# Fitting an antibody to the surface of AlpA

On AlpA, a DNA-binding transcriptional regulator from Acinetobacter, a hydrophobic patch of leucine and phenylalanine lies beside an exposed stretch of backbone and a charged area rich in arginine. Our antibody Fv covers this surface, with its heavy chain mostly over the patch and the backbone, and its light chain mostly over the charges.

Target sequence: MCLKPLPLFRFDEGRLLVSTSEAAFLLKLRDQTLRKWAMDGSGPIQPLKIGNRLRWRLSDIEELCK

Starting design: VH: EVQLVQSGAEVKKPGSSVKVSCKASGGTSRYYLMSWVRQAPGQGLEWMGVILVGYGIANYAQKFQGRVTITADESTSTAYMELSSLRSEDTAVYYCARKDLGTINGRRETYWGQGTLVTVSS VL: NFMLTQPHSVSESPGKTVTISCTRSSGSISNKEVQWYQQRPGSAPTTVIYDDDQRPSGVPDRFSGSIDSSSNSASLTISGLKTEDEADYYCQSDDDSSLYHVFGGGTKLTVL

Predicted complex (target, then binder):
């Protein structure tokens, strides 16, 4: 079960990116689940790759938690 | 630029509780991690737990589970750490540390408070 | 849980280069971002590297961070050593179960 809904969205906060650890914490999932989604495209959301790091849109996480 | 200002030093007796505050200013995000980290005299940094401000969800180090409570008041931009059943071994400097959830262009570095000395003496 | 192991102390002369290692005992160092903190005596820590290799504003480019997957370690490299770099340095990373932070034991850097 996801964490509770986020407050009203500010324009610049719609571009917030979180680490895989932060995303997993928010979704109440294991990090390895999110890494699997990134690797094989199997999940409901996909991350951005910035350099060698995965970053997850907070807005995608919010959408999953509706 | 984020600034963190902590409450003043405290002297406590064994068995009592302490509640340290950490007021944040200068940040623009409503969503950030606030960790609490302590350092006993002459020792290294020891993580105690974190709250995800904006969601109100906390996670604690196993060593402190049951004795520590981390909370935040978004209306005052202040986080709190309460440690109960104090012992002499809890004498340490207690730090708050904030990490914003970043943007593509934003910074994700950790900002530290000045520290709060808590002395537990019999 | 896991440990981050750092050398207890390192020393080097002004103007030279030092590297401080941070070795993760279990799980991959590459899967979790590594931060590095500097703590001068009597002061609060400050961040010198975040997200493996990123410098905060105001941190000189002589500070750099790197990850070596083959040795399961992170490194902080300080070139052009100055006497003000004399401090304790801590690495930090996360547990695989997310948002459970672990610090290395710290490294005392002496500039002599």
């Amino acid at each position: 079960m996801c964490l509770k809904p986020l407050p009203l969205f500010r324009f610049d906060e719609g571009r917030l990116l979180v680490s895989t650890s932060e995303a997993a914490f928010l979704l109440k999932l294991r990090d390895q689940t999110l890494r699997k989604w990134a690797m094989d495209g199997s999940g409901p959301i996909q991350p951005l790759k910035i350099g060698n790091r995965l970053r997850w849109r907070l807005s995608d996480i919010e959408e999953l938690c509706k | 630029e984020v600034q963190l200002v902590q409450s003043g030093a405290e002297v406590k007796k064994p068995g009592s509780s302490v509640k340290v505050s950490c007021k944040a200013s200068g940040g623009t995000s409503r969503y950030y991690l606030m960790s609490w980290v302590r350092q006993a005299p002459g020792q290294g940094l020891e993580w105690m737990g974190v709250i995800l401000v904006g969601y109100g969800i906390a996670n604690y180090a196993q060593k402190f589970q049951g004795r520590v409570t981390i909370t935040a008041d978004e209306s005052t931009s202040t986080a709190y750490m309460e440690l109960s059943s104090l012992r002499s071994e809890d004498t340490a400097v207690y730090y708050c540390a904030r990490k914003d959830l970043g943007t593509i262009n934003g910074r994700r570095e950790t900002y530290w408070g000045q520290g709060t000395l808590v002395t537990v003496s019999s | 849980n896991f440990m981050l192991t750092q050398p207890h102390s390192v020393s080097e002369s002004p103007g030279k280069t030092v590297t401080i290692s941070c070795t993760r005992s279990s799980g991959s160092i590459s899967n979790k971002e590594v931060q590095w903190y500097q703590q001068r005596p009597g002061s609060a820590p400050t961040t010198v590297i975040y997200d493996d290799d990123q410098r905060p504003s105001g941190v000189p480019d002589r500070f750099s961070g790197s990850i070596d997957s083959s040795s399961n370690s992170a490194s902080l490299t300080i070139s052009g050593l100055k006497t003000e770099d004399e401090a304790d340095y801590y690495c930090q990373s996360d547990d695989d179960s997310s948002l459970y932070h672990v610090f290395g034991g710290g490294t005392k850097l002496t500039v002599l």

All structures and binding effects here are computed, not measured. Residues are numbered sequentially along each chain. Each round mutates the running best, and its mutations carry forward only if the variant ranks better.

## CDR-H3 and the surrounding loops

Round 1 makes heavy-chain I104V, trimming a CDR-H3 isoleucine that rests against AlpA's Leu17. The mutation is predicted to be neutral. Valine reaches the same leucine, so the extra carbon seems dispensable.

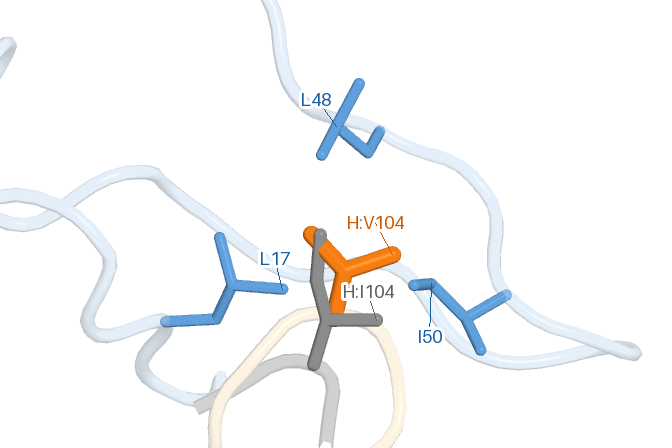
Heavy-chain I104V near AlpA's Leu17, Leu48 and Ile50, with the old side chain gray, the new one orange and target residues blue. These views use one predicted model apiece and draw its polar contacts as dashes; the text goes by what most predictions agree on, which may be fewer bonds.

Round 2 combines heavy-chain L101K and T103W with light-chain D51Y. Leu101 packs against AlpA's Val18 and Glu22, while Thr103 skims target residues 15 to 17. Asp51, in CDR-L2, has a backbone hydrogen bond with AlpA's Arg53 and a salt bridge with its Arg55. The variant ranks far worse. No reliable pose emerges, though putting a charge into a hydrophobic contact and removing a salt bridge are plausible costs.

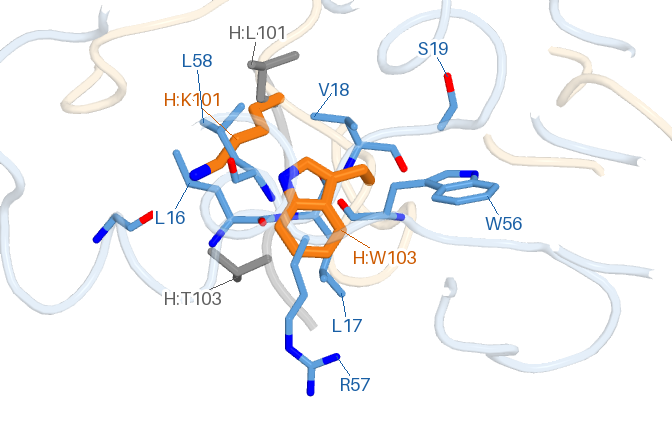
Heavy-chain T103W and L101K, overlaid on the earlier pose near AlpA's Leu16, Leu17 and Val18.

Round 3 brings heavy-chain T28R, Y31L and L101G. In CDR-H1, Thr28 has no stable partner and Tyr31 touches AlpA's Pro7 and Glu13; Leu101 sits on the target's Val18 and Glu22. This is expected to be a much weaker binder. It cannot be placed confidently, and losing the leucine's packing is only one possible cause.

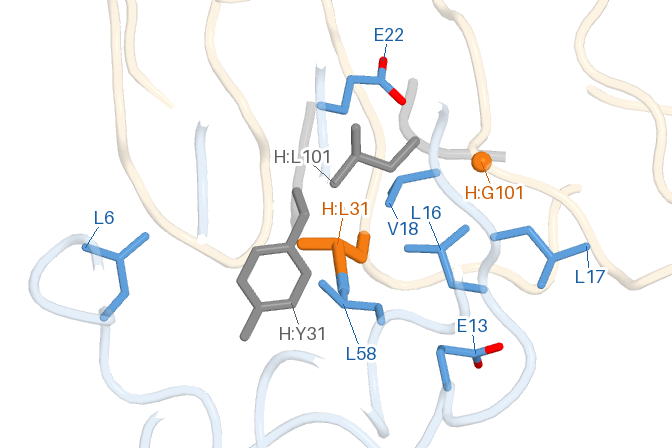
Heavy-chain Y31L and L101G with AlpA's Glu13, Val18 and Glu22.

Round 4 replaces that same tyrosine through heavy-chain Y31N and adds light-chain S97Y, at a CDR-L3 serine grazing AlpA's Asp31. The pair is predicted to be strongly deleterious. Without a dependable structure, contacts cannot tell us why.

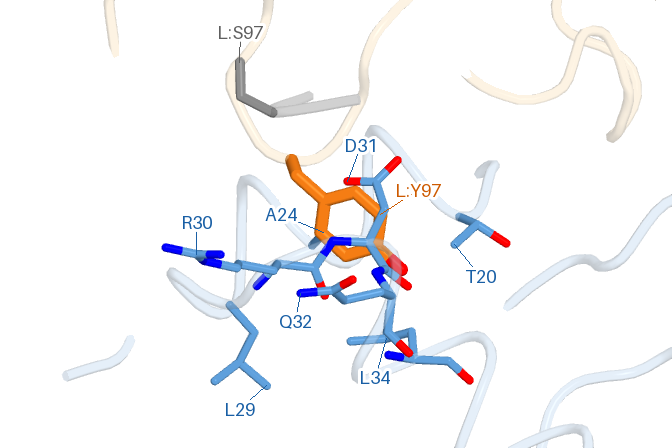
Light-chain S97Y, overlaid on the earlier pose near AlpA's Arg30, Asp31 and Gln32.

Round 5 pairs heavy-chain G102R with light-chain D96P. Gly102 forms a backbone-to-backbone hydrogen bond with AlpA's Leu17, and Asp96 brushes the target's Asp31. The modelled interaction gets much weaker. The pose is uncertain, but either replacing flexible glycine or introducing rigid proline could distort a loop.

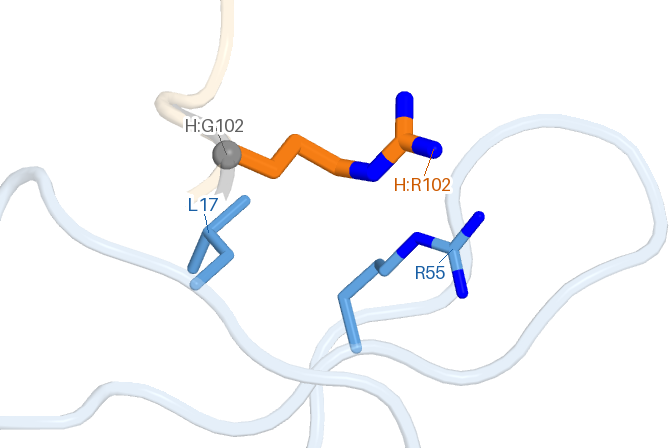
Heavy-chain G102R beside AlpA's Leu17 and Arg55.

## The hydrophobic patch and its borders

Round 6 tries light-chain L99W, where leucine lies against AlpA's Glu22 and Phe25. The design ranks about the same. Tryptophan keeps both partners, while heavy-chain Tyr55 loses touch with the target's Leu26. The added bulk apparently fits but buys nothing.

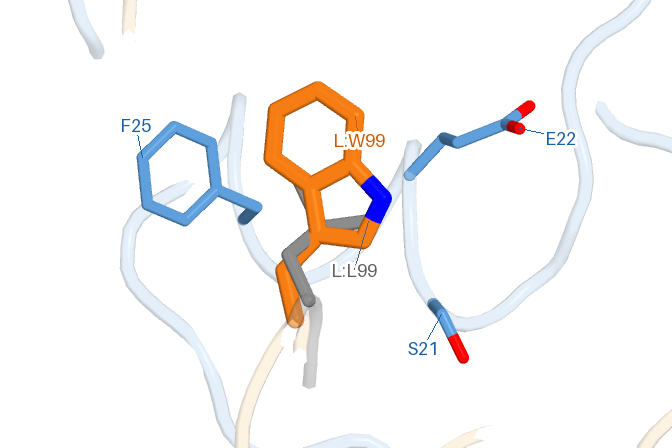
Light-chain L99W with AlpA's Ser21, Glu22 and Phe25.

Round 7 introduces heavy-chain G54M at a CDR-H2 glycine that only just reaches AlpA's Pro7. This is predicted to be beneficial, and it enters the running best. Methionine lightly touches the target's Leu6, and heavy-chain Thr103 now packs against the target's Arg15. So little direct contact hardly explains the gain, which may come from how the loops settle.

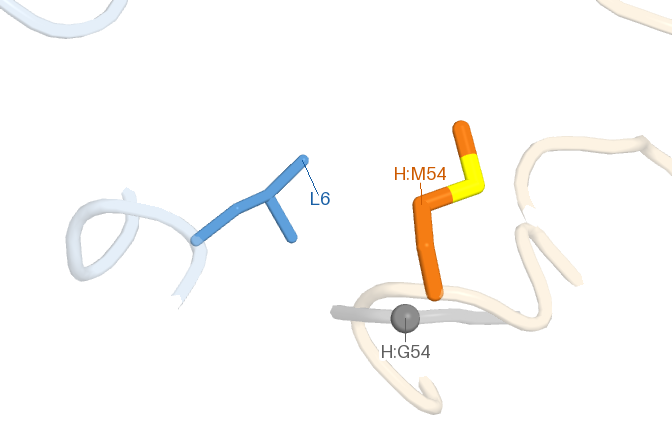
Heavy-chain G54M beside AlpA's Leu6.

Round 8 makes light-chain E33D, D94E and S98P. Glu33 lies against AlpA's Arg53 and pairs with its Arg55, Asp94 hydrogen-bonds to its Ser21, and Ser98 grazes its Asp31. The modelled interaction gets stronger, and all three mutations are kept.

Asp33 preserves the salt bridge, Glu94 gives up the hydrogen bond, and Pro98 settles on AlpA's Ala24 and Phe25. Some other light-chain polar contacts disappear, while the heavy chain gains contacts with the target's Lys4 and Phe9. Proline's nonpolar ring plausibly suits this patch, but its contribution is not isolated.

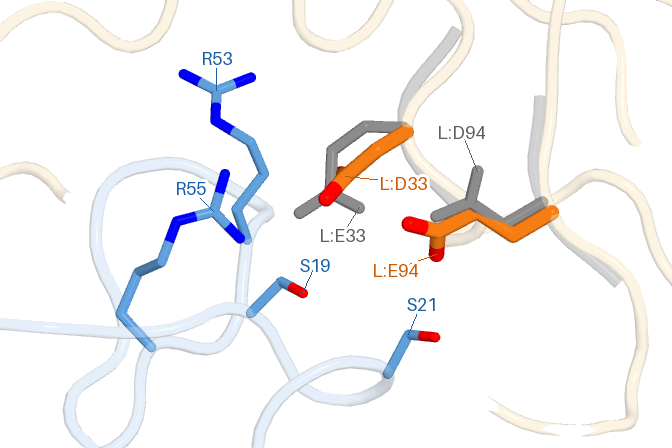
Light-chain E33D and D94E with AlpA's Ser19, Ser21, Arg53 and Arg55.

## The heavy-chain tyrosines

Round 9 combines heavy-chain Y31F with light-chain D51N and L99G. Tyr31 now rests on AlpA's Phe9 and Leu16, and Asp51 holds its Arg53 and Arg55. Leu99 covers the target's Glu22 and Phe25, with a backbone hydrogen bond to its Ser21. The result ranks far worse.

The pose shifts: Phe31 moves to AlpA's Leu6, Leu26 and Leu58, Asn51 scarcely reaches its Arg55, and Gly99 has no lasting contact. Lost charge pairing and lost packing may both contribute.

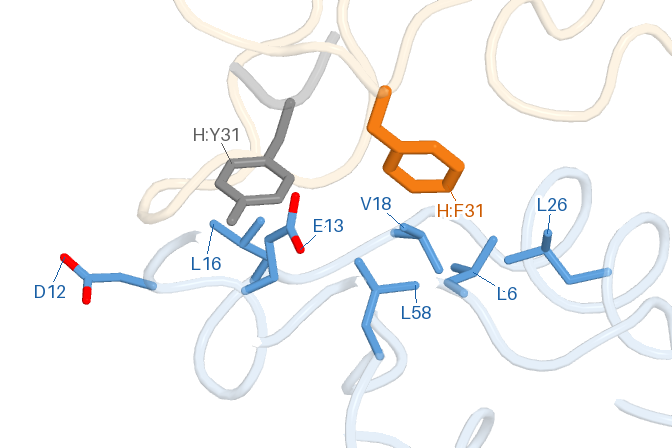
Heavy-chain Y31F among AlpA's Leu6, Leu16, Leu26 and Leu58.

Round 10 tests heavy-chain Y31N and A58S with the light-chain reversal D33E. On the target, Tyr31 touches Phe9 and Leu16, Ala58 skims Phe25, and Asp33 pairs with Arg55. The combination is predicted to be neutral. Asn31 retains the leucine contact, Ser58 stays peripheral and Glu33 keeps the salt bridge, so either acid seems workable. Tolerance of Y31N here casts suspicion on S97Y in round 4, although the backgrounds differ.

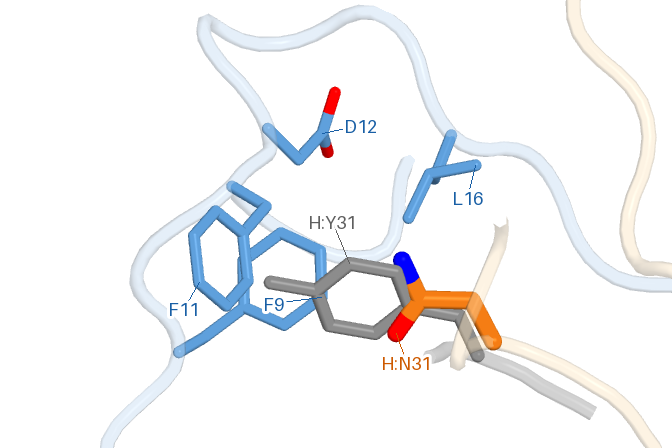
Heavy-chain Y31N near AlpA's Phe9, Phe11 and Leu16.

Round 11 makes heavy-chain Y55L and light-chain D96R. Tyr55 spreads across AlpA's Leu6, Pro7, Phe9, Leu26 and Leu58, hydrogen-bonds to its Glu62 and has a backbone hydrogen bond with its Lys4. Asp96 merely brushes the target's Asp31. The variant is expected to be a weaker binder.

In a shifted pose, Leu55 keeps only AlpA's Leu6 and Pro7, while Arg96 remains marginal. The likelier cause is the loss of tyrosine's broad ring and hydroxyl.

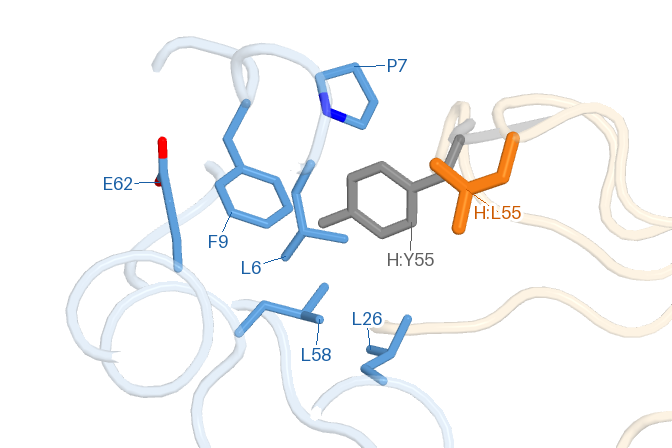
Heavy-chain Y55L with AlpA's Leu6, Pro7, Leu26 and Glu62.

Round 12 pairs heavy-chain Y31D and I104L, altering the tyrosine on AlpA's Phe9 and Leu16 and the isoleucine on its Leu17. The modelled interaction is essentially unchanged. The new aspartate still meets the target's Leu16, and Leu104 makes only glancing contacts, suggesting that both positions are forgiving.

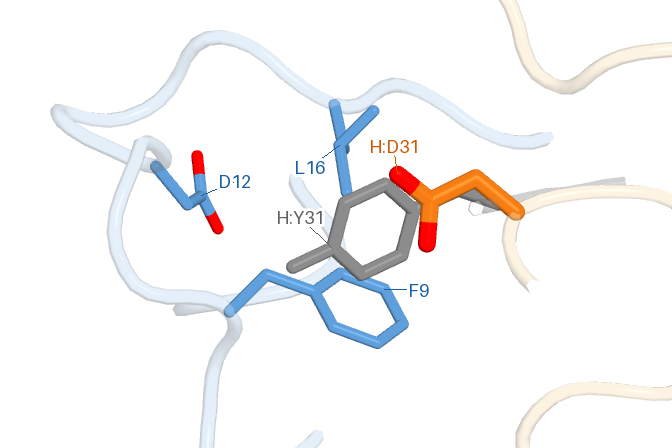
Heavy-chain Y31D near AlpA's Phe9, Asp12 and Leu16.

## CDR-L2 and the target's arginines

Round 13 joins heavy-chain G102R, at the glycine bonded to AlpA's Leu17, with light-chain D51S, at the aspartate engaging its Arg53 and Arg55. Together they are predicted to be highly deleterious. Arg102 preserves the backbone bond but sits close to the target's Arg55, which Ser51 hardly touches. That arginine loses an acidic partner and acquires a positive neighbor, probably a double penalty.

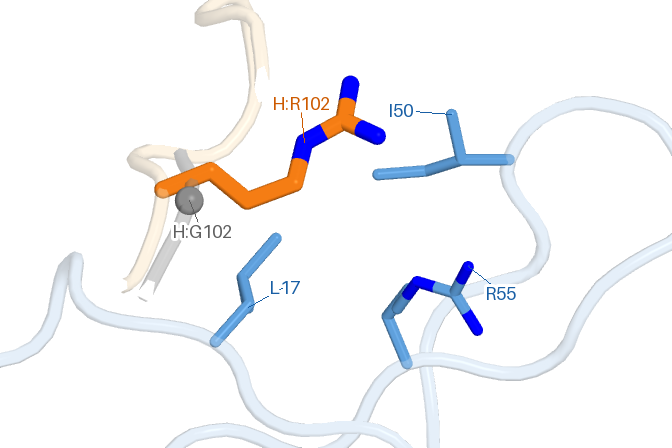
Heavy-chain G102R with AlpA's Leu17, Ile50 and Arg55.

Round 14 combines heavy-chain I104Q, at the contact with AlpA's Leu17, and light-chain D51Y, at the same arginine-binding aspartate. The design ranks far worse. Gln104 moves onto the target's Ile50. Tyr51 keeps the backbone hydrogen bond and lies against both arginines, but that packing seems a poor substitute for a salt bridge.

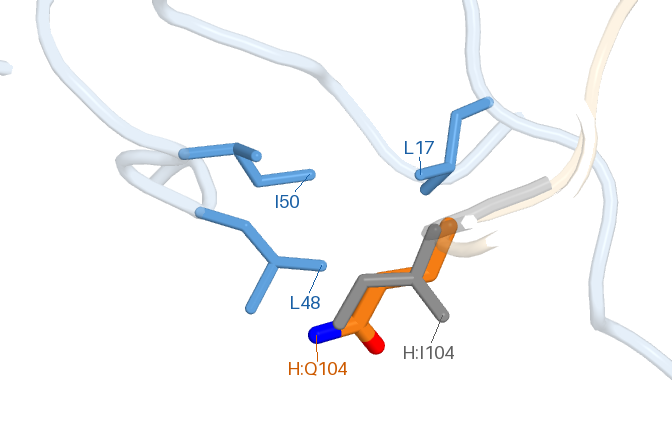
Heavy-chain I104Q near AlpA's Leu17, Leu48 and Ile50.

Round 15 changes only that partner of AlpA's Arg53 and Arg55, through light-chain D51F. The modelled interaction gets weaker. Phenylalanine rests on Arg55 with neither the salt bridge nor the backbone bond, and new bridges from light-chain Asp33 and Asp52 to the target's Arg53 apparently cannot compensate. This is the cleanest evidence that Asp51 matters.

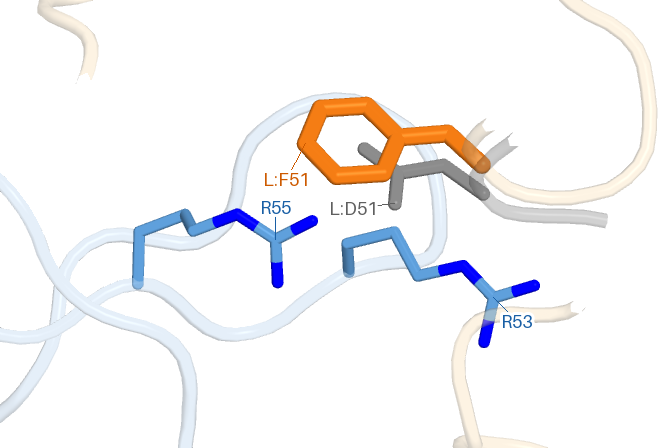
Light-chain D51F beside AlpA's Arg53 and Arg55.

## CDR-H2 and CDR-L1

Round 16 makes heavy-chain I57A and light-chain K32H. Ile57 touches AlpA's Lys4 and Phe25, while Lys32 forms a salt bridge with its Asp31. The variant is expected to be a stronger binder and becomes the running best.

Ala57 meets the target's Leu3 and Phe25, and His32 only grazes its Asp31 and Arg35. Heavy-chain Tyr55 sheds some contacts, but heavy-chain Met54 gains a backbone-to-backbone bond with AlpA's Leu6, and heavy-chain Tyr31 reaches AlpA's Phe11 and the backbone of its Arg10. A smaller residue at position 57 may let the target's N-terminal loop resettle, though neither mutation is tested alone.

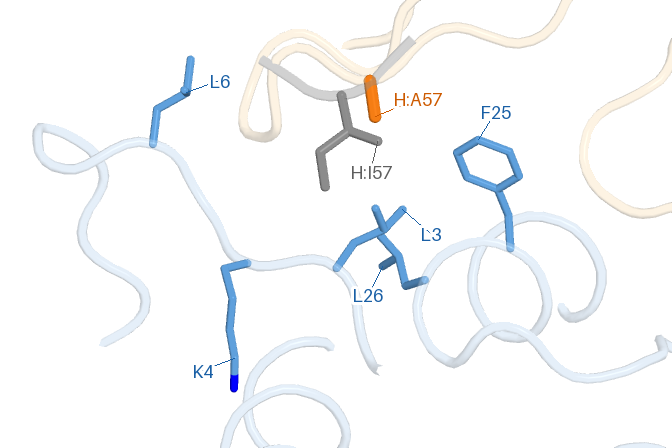
Heavy-chain I57A near AlpA's Leu3, Lys4 and Phe25.

## The whole interface

The overall best carries heavy-chain G54M and I57A with light-chain K32H, E33D, D94E and S98P. It ranks far better than the start, and its interface is predicted with confidence.

Final design: VH: EVQLVQSGAEVKKPGSSVKVSCKASGGTSRYYLMSWVRQAPGQGLEWMGVILVMYGAANYAQKFQGRVTITADESTSTAYMELSSLRSEDTAVYYCARKDLGTINGRRETYWGQGTLVTVSS VL: NFMLTQPHSVSESPGKTVTISCTRSSGSISNHDVQWYQQRPGSAPTTVIYDDDQRPSGVPDRFSGSIDSSSNSASLTISGLKTEDEADYYCQSEDDSPLYHVFGGGTKLTVL

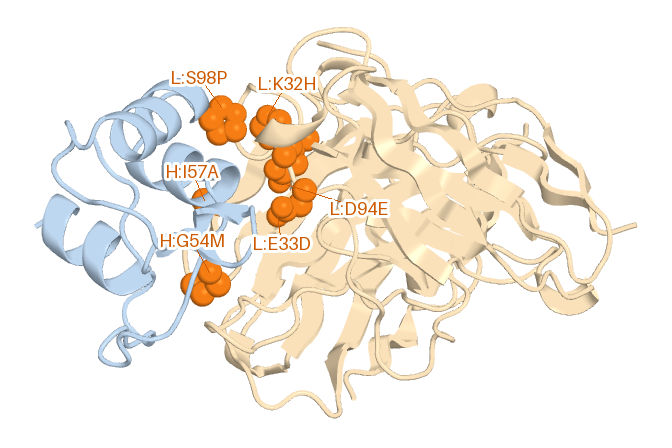
The final complex, with AlpA pale blue, the antibody pale orange and side chains that differ from the start as orange spheres.

## What AlpA wants from a binder

The predictions favor acids facing AlpA's Arg53 and Arg55, above all light-chain Asp51: every variant replacing it ranks worse. Light-chain position 33 appears to accept either aspartate or glutamate.

Across the hydrophobic surface, they favor a broad, hydrogen-bonding aromatic at heavy-chain position 55 and nonpolar side chains around AlpA's Phe25, such as light-chain Pro98 and leucine or tryptophan at light-chain 99. Heavy-chain Met54 is predicted to help by itself, whereas support for Pro98 and heavy-chain Ala57 comes only from combinations.

Along AlpA's Leu17 and Val18, the predictions favor keeping heavy-chain Leu101 and Gly102, again on evidence from combined mutations. Heavy-chain positions 31 and 104 allow some variety. The changes to avoid are removing the negative charge at light-chain 51, adding positive charge beside AlpA's Arg55, and stripping away the packing at heavy-chain 55 and 101 or light-chain 99.